Researcher: The target is a nuclear transport factor 2 family protein from Bacteroidota, possibly a single domain of it, and the binder is a 63-residue minibinder.

Target sequence: MQKLTLIVFCLLTQFSVALAQKSDLDLVKETVQNYMDGGTYGDTAKMAKVFHPTAFMKFVDVKTGEFRDVPIAKYLEGGKANAGKKSERNTKILNIDITGTAAQAKLELEYPTFKFIDYFNLLKINGEWKVVSKIFFREEKK

Starting binder: NEELDRLERMLNSAIVLDPEAQEKTAKARKLVEKAKKAGDEEREELMEEIRELIEELEDESVP

Co-folded model of the target and the binder:
């Protein structure tokens, strides 16, 4: 009885591990890809899934030096004007670092005359990777 | 018109936060729709106005 119960329990835990489909790297890449595609194709549903509700976007305006602190709800609201509309840009992931339930991502969003470099901090919350902070820099292209 | 389509995609790339910039976006979109229906001479005039608005909006945009 005890030996059989332990064997069944071990098999169930091994079976559960074998059913774990995606690595954390794959999951973080999916969250980041949803952000990039959400912006490129105006997919507001994908974009909204990316962020924790308490997330922020912070930046320094390179022309004025003004610090901006933008709740993610305001950012998402601003993006709705572009819903369903394709952008003129190319995107790529430059780097992802993961430790346990914390991660960072660095992205390049390239436009014809400038690019953004984005830095994300992410947390794994209830099995999902969510962006909790977004900062960026605008870089002019020569 | 390939250039008009490209200008529309550039406009779509600009996410803006401030109400004044959002009004510029709405204006630029109306000009794009007008340009799609215009004759050649009017379309080129509208496209130049659209380019000017896009430049301003890109300076205010966030990723």
């Amino acid at each position: 009885m005890q030996k059989l119960t332990l064997i069944v329990f071990c098999l169930l835990t091994q079976f559960s591990v074998a059913l774990a489909q995606k690595s954390d790297l794959d999951l973080v890449k999916e969250t980041v890809q949803n952000y990039m595609d959400g912006g490129t194709y105006g997919d507001t549903a994908k974009m909204a899934k990316v962020f924790h509700p308490t997330a922020f976007m912070k930046f320094v305006d390179v022309k004025t030096g003004e610090f901006r602190d933008v709740p993610i709800a305001k950012y998402l609201e601003g993006g709705k004007a572009n819903a369903g509309k394709k952008s003129e840009r190319n995107t790529k992931i430059l780097n992802i670092d993961i430790t346990g339930t914390a991660a960072q991502a660095k992205l390049e969003l390239e436009y014809p005359t400038f690019k953004f470099i984005d830095y994300f901090n992410l947390l794994k919350i209830n099995g999902e990777w969510k962006v909790v902070s977004k900062i960026f820099f605008r870089e002019e292209k020569k | 018109n390939e250039e008009l389509d490209r200008l529309e995609r550039m406009l779509n790339s600009a996410i803006v936060l401030d109400p004044e910039a959002q009004e510029k976006t709405a204006k630029a979109r109306k000009l794009v729709e007008k340009a799609k229906k215009a004759g050649d001479e009017e379309r080129e005039e509208l496209m130049e106005e659209i380019r000017e608005l896009i430049e301003e909006l890109e300076d205010e945009s966030v990723p």

What is the site like?

Modeller: It combines target strands bearing M57, F59, Y111, F114, F116 and F136, a helical stretch from K74 to N82, and a polar loop from K85 to E88. The binder meets it with its first helix, the following loop, part of its second helix and its C-terminal end. All structures here are computed, and each effect comes from comparing predicted interfaces, not from measurement.

Researcher: The first trial changes the binder's R to K at position 6, in the first helix. What happens?

Modeller: Predicted affinity is higher. The arginine only grazes target E88 and P112, whereas the lysine rests against E88. Both are positive, so the gain probably reflects fit more than charge. This becomes the parent sequence.

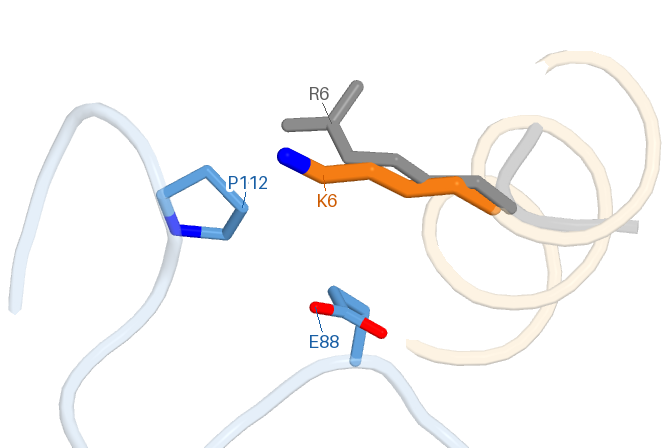
R to K at position 6 near target E88 and P112, with the old side chain gray, the new one orange and target residues blue. Only one of the repeated predictions is pictured each time, with dashes for its possible hydrogen bonds; some don't hold up in repeat predictions, and the text doesn't count them.

Researcher: And S to F at position 13, in the same helix?

Modeller: Predicted binding is greatly reduced. The serine hydrogen-bonds to the backbone of target E88 and touches Y111. Phenylalanine keeps Y111 and reaches F114 but cannot make that bond, and binder L17 loses target K74. The ring may be too bulky here. The parent sequence stays.

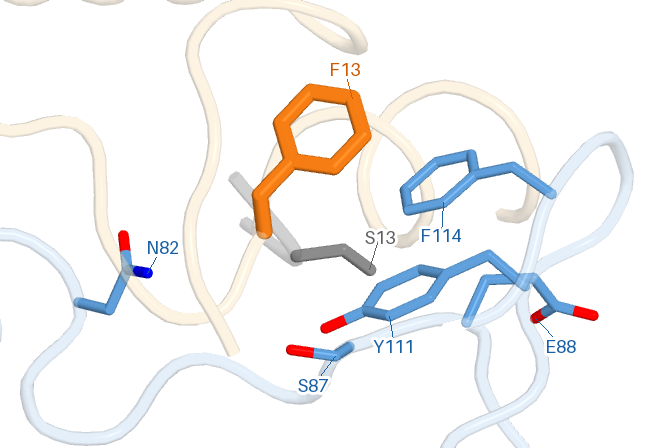
S to F at position 13, with target S87, E88, Y111 and F114.

Researcher: What about K to Y at position 6, M to L at 10, N to L at 12 and V to N at 16?

Modeller: The predicted effect is strongly negative, so none is kept. The new residues at 6, 10 and 16 make much the same contacts as before. Leucine at 12, however, loses the hydrogen bonds to target K86 and S87, and binder R9 loses its backbone bond to E88. A looser hold on that loop is a plausible cause, though no single change is isolated.

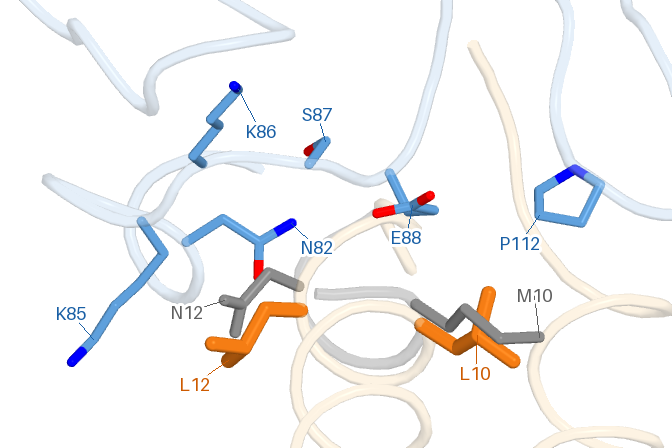
N to L at position 12 and M to L at 10, with target N82, the K85 to E88 loop and P112.

Researcher: Suppose we take K to R at position 6, A to V at 14, T to N at 25 and E to D at 60.

Modeller: Predicted affinity is lower, and the set is dropped. Binder D60 gains a salt bridge to target K63, V14 keeps the backbone bond to N82, and N25 only brushes A81. Arginine at 6 again sits loosely by E88, which may contribute, given the first trial.

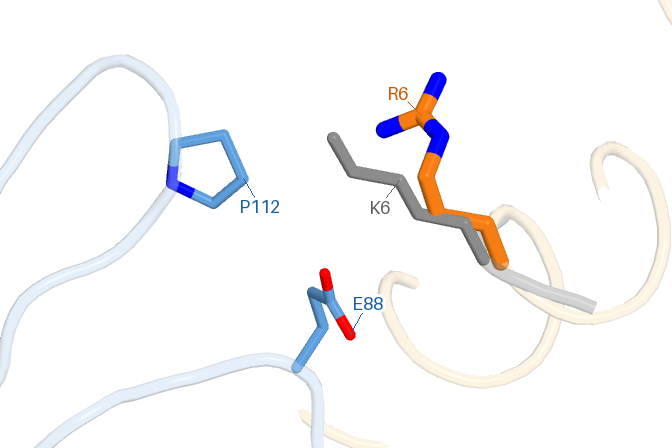
K to R at position 6, with target E88 and P112.

Researcher: And K to E at position 6 alone?

Modeller: That has a negative predicted effect. The lysine's contact with target E88 gives way to two neighbouring negative charges, which presumably repel. Binder R9 and M10 also lose touch with target K86 and P112, respectively. The lysine stays.

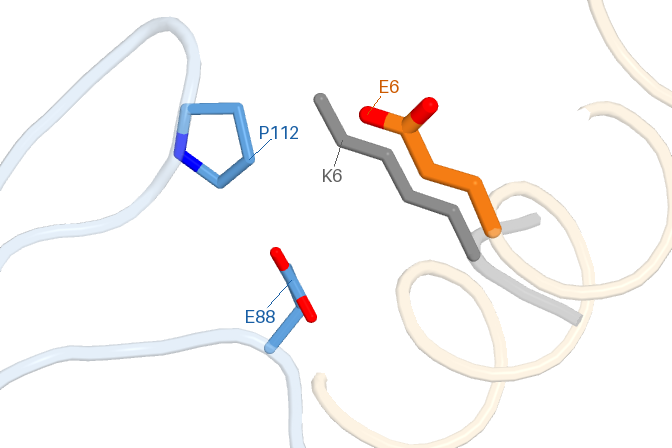
K to E at position 6, with target E88 and P112.

Researcher: How about K to R at position 6, R to F at 9, S to G at 13 and R to F at 29?

Modeller: Predicted binding is reduced, so the parent sequence stands. Binder R9 holds target E88 through a salt bridge and a backbone bond, and phenylalanine retains neither. Glycine at 13 loses its bond to E88 too, while F29, in the second helix, gives up hydrogen bonds to target A81 and N82. Any of these losses could matter.

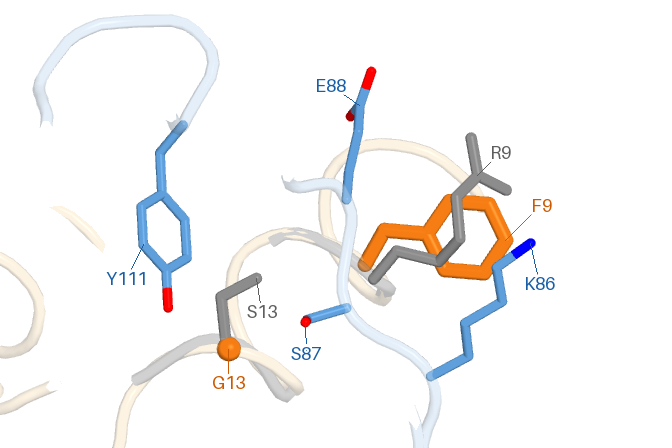
R to F at position 9 and S to G at 13, with target K86, S87, E88 and Y111.

Researcher: What comes of S to V at position 13, L to V at 17, E to I at 58 and P to Q at 63?

Modeller: Much lower predicted affinity, and nothing is carried forward. Binder V17 and I58 preserve the old contacts, while V13 trades the bond to target E88 for contact with F114. The terminal proline nestles against target F116, D118, K134 and F136. Glutamine finds hydrogen bonds to Y35 and Y111 but loses much of that packing, possibly a poor exchange in an aromatic pocket.

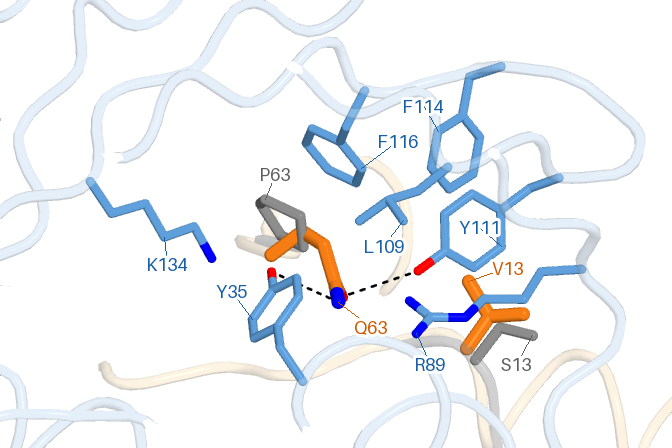
P to Q at position 63 and S to V at 13, with target Y35, Y111, F114, F116 and K134.

Researcher: Take L to I at position 17, A to E at 26, E to K at 45 and S to G at 61.

Modeller: The predicted effect is negative, and these are set aside. Binder positions 26 and 45 make no lasting target contact, and 61 hardly any. In the first loop, isoleucine at 17 keeps target V70 but loses K74, and binder M10 slips off target E88 and P112. The contacts do not single out a cause.

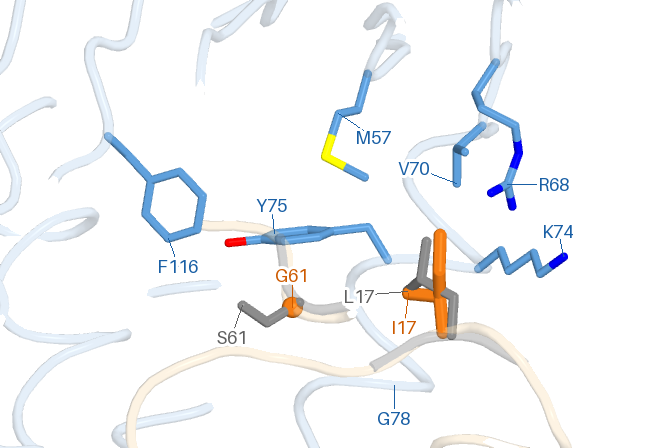
L to I at position 17 and S to G at 61, with target V70, K74 and F116.

Researcher: What about S to A at position 13, T to H at 25, D to K at 59 and E to D at 60?

Modeller: Predicted binding is improved, and all four enter the parent sequence. Binder A13 gives up the bond to target E88 but fits against S87 and Y111, and H25 gains a hydrogen bond to N82. In the third helix, K59 touches target K63, giving up the aspartate's salt bridge to R138 but also its likely repulsion from E140. Binder D60 pairs with K63. The credit belongs to the set, but it shows that the serine's bond is dispensable.

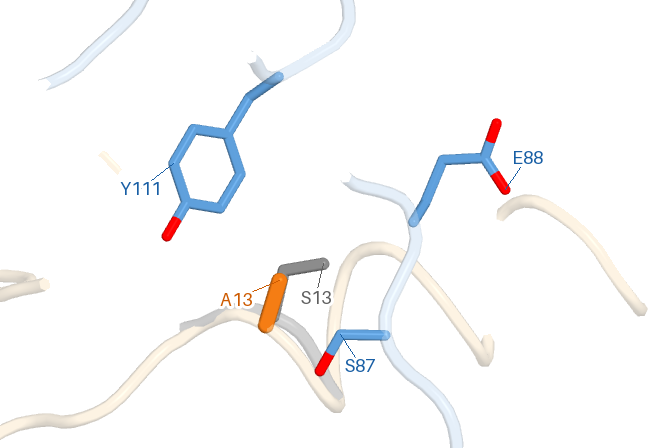
S to A at position 13, with target S87, E88 and Y111.

Researcher: And A to Q at position 13, Q to Y at 22, E to D at 58 and S to V at 61?

Modeller: Predicted affinity is lower, so the parent sequence stays. Binder D58 swaps contact with target F114 for salt bridges to K63 and R138, V61 settles on F114 and F116, and Y22 has no steady partner. Glutamine at 13 loses target S87, and binder K6 and R9 shed contacts with the same loop. Crowding at 13 could be responsible.

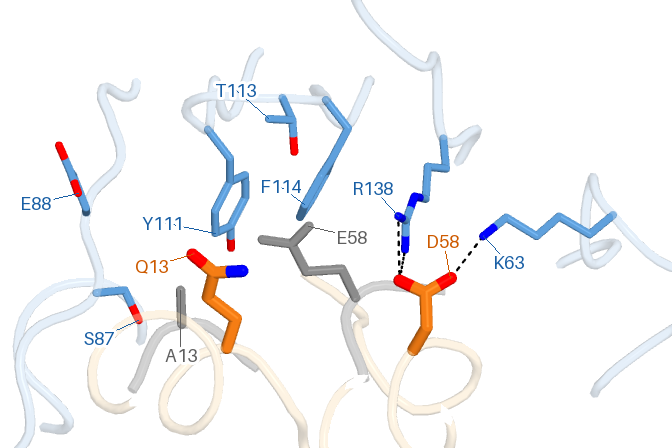
A to Q at position 13 and E to D at 58, with target K63, S87, Y111, F114 and R138.

Researcher: What does I to R at position 15 do, in the first loop?

Modeller: Predicted binding is essentially unchanged. Arginine lies along target Y75, G78 and G79 as isoleucine does, its long stem presumably replacing the hydrophobic side chain. It adds a hydrogen bond to the Y75 backbone without evident benefit, so isoleucine stays.

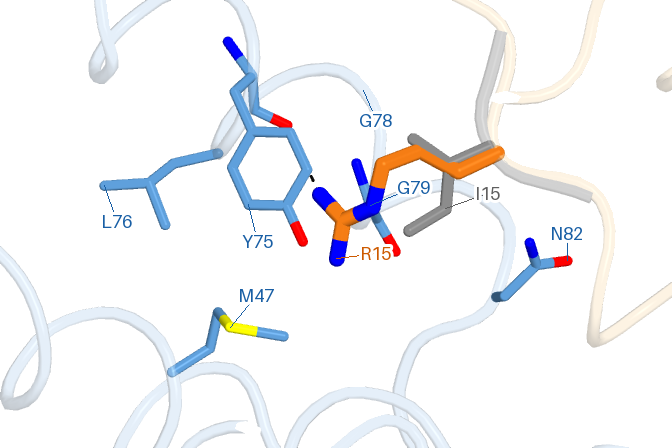
I to R at position 15, with target Y75, G78 and G79.

Researcher: Consider M to F at position 10, A to V at 14, I to V at 15 and V to E at 62.

Modeller: Predicted affinity is far lower, and the set is dropped. The first three keep their partners. Binder V62, in the tail, sits among target M57, F59, Y75 and F136. Glutamate loses F136 and puts a charge in that hydrophobic patch, making it the likeliest cause, though it is not tested alone.

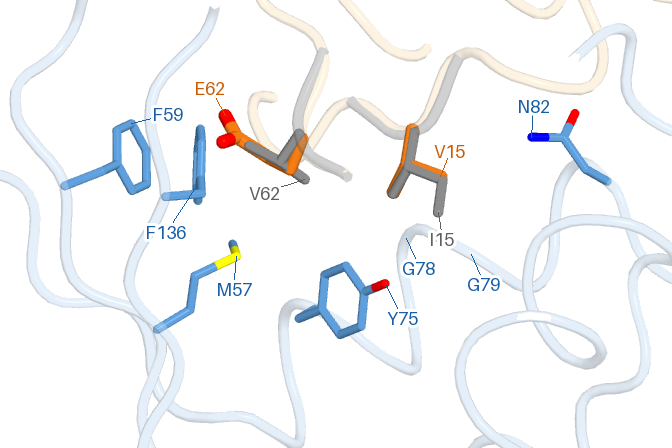
V to E at position 62 and I to V at 15, with target M57, F59, Y75, G78, G79 and F136.

Researcher: What of R to W at position 9, M to F at 10, N to K at 12 and R to K at 29?

Modeller: These have a large negative predicted effect and are not kept. Tryptophan at 9 still touches target E88 but loses the salt bridge and backbone bond. Binder F10 shifts to target F114, and K12 keeps only the backbone bond to N82. K29 retains its hydrogen bonds, so the weakened grip on the target's K85 to E88 loop seems the better explanation.

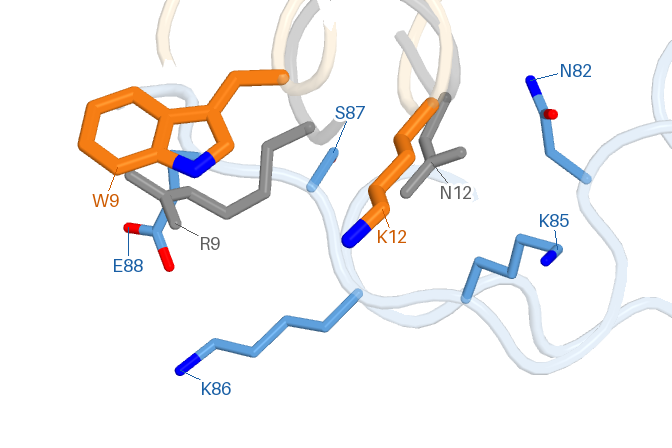
R to W at position 9 and N to K at 12, with target N82 and the K85 to E88 loop.

Researcher: And D to F at position 60?

Modeller: The predicted effect is about neutral. The ring leans on target K63 in place of the salt bridge, suggesting that charge pairing is not essential here. Aspartate stays.

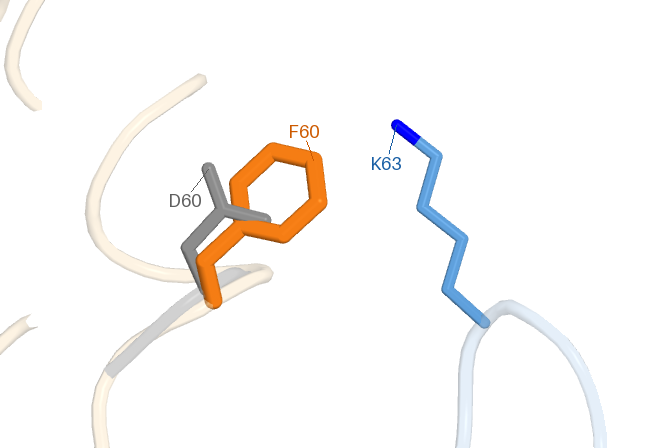
D to F at position 60, with target K63.

Researcher: How does A to T at position 14 fare?

Modeller: Predicted affinity stays about level. This binder loop residue bonds to target N82 through its backbone, which threonine does just as well. The parent sequence keeps alanine.

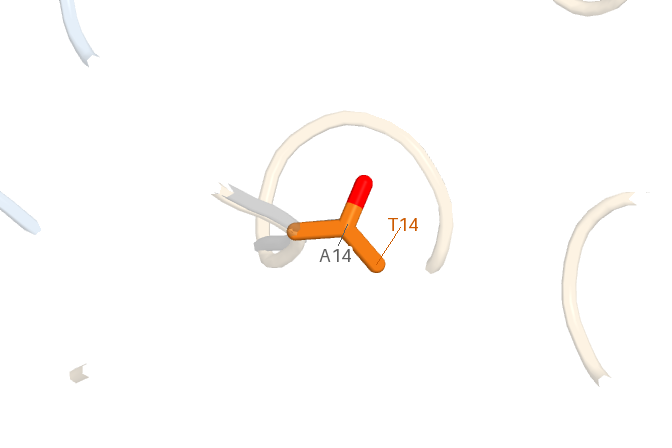
A to T at position 14, with no target residue near enough to be drawn.

Researcher: Now M to V at position 10, I to F at 15, R to E at 29 and K to F at 59?

Modeller: Predicted binding is sharply reduced, so none is adopted. Binder F15 keeps the same partners and F59 adds target V62 and R138, but V10 loses P112. Glutamate at 29 gains a salt bridge to target K85 while losing the bonds to A81 and N82, and binder H25 also lets go of N82. Disruption around N82 may contribute.

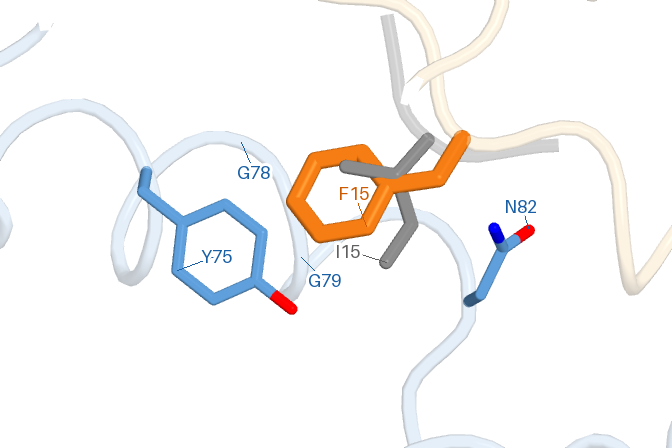
I to F at position 15, with target Y75, G78, G79 and N82.

Researcher: What about R to Q at position 29 alone?

Modeller: Predicted binding is much the same. Glutamine keeps the bond to target A81's backbone and loses N82 and K85. Removing the positive charge beside K85 may offset those losses. Arginine stays.

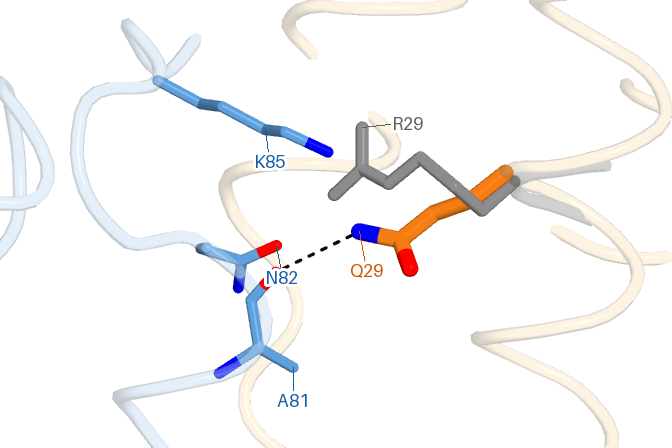
R to Q at position 29, with target A81, N82 and K85.

Researcher: And A to L at position 14, I to T at 15, R to Q at 29 and E to D at 41?

Modeller: There is little difference in predicted affinity, and the parent sequence stands. Binder L14 keeps its backbone bond and reaches target F114, while T15 only skims the helix at Y75 to N82. Q29 behaves as before, and position 41 is away from the interface. Small gains and losses may cancel.

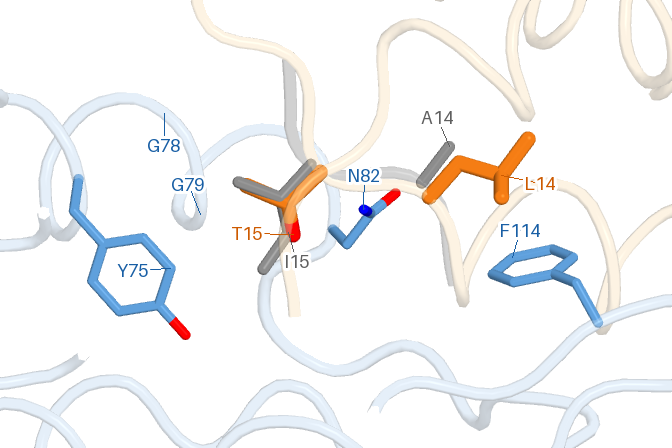
I to T at position 15 and A to L at 14, with target Y75, G78, G79, N82 and F114.

Researcher: Which design is best overall?

Modeller: The one from the ninth trial, carrying K6, A13, H25, K59 and D60. Its predicted affinity is much higher than the starting binder's, and its modelled interface is confident.

Final binder: NEELDKLERMLNAAIVLDPEAQEKHAKARKLVEKAKKAGDEEREELMEEIRELIEELEKDSVP

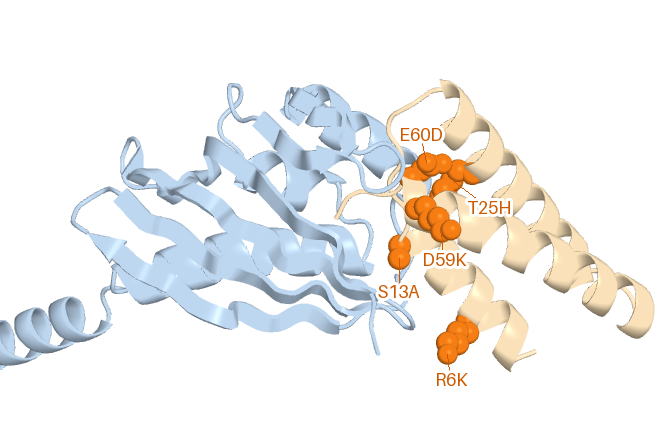
The final complex, with the target pale blue, the binder pale orange and the side chains that differ from the start as orange spheres.

Researcher: So what does this target want from a binder?

Modeller: The predictions favor a close hold on the target's K85 to E88 loop: lysine at binder position 6, arginine at 9 to pair with E88, asparagine at 12 for hydrogen bonds, and a small residue such as alanine at 13 against Y111. They also favor keeping binder V62 and P63 against the target's hydrophobic strands. The evidence for 9, 12, 62 and 63 comes only from combined changes. Binder positions 14, 15 and 60 look tolerant, and 29 accepts glutamine as well as arginine. The predictions argue against an acid at 6 or a bulky ring at 13 and, less certainly, against aromatics at 9, a charge at 62 or trading the terminal proline's packing for hydrogen bonds.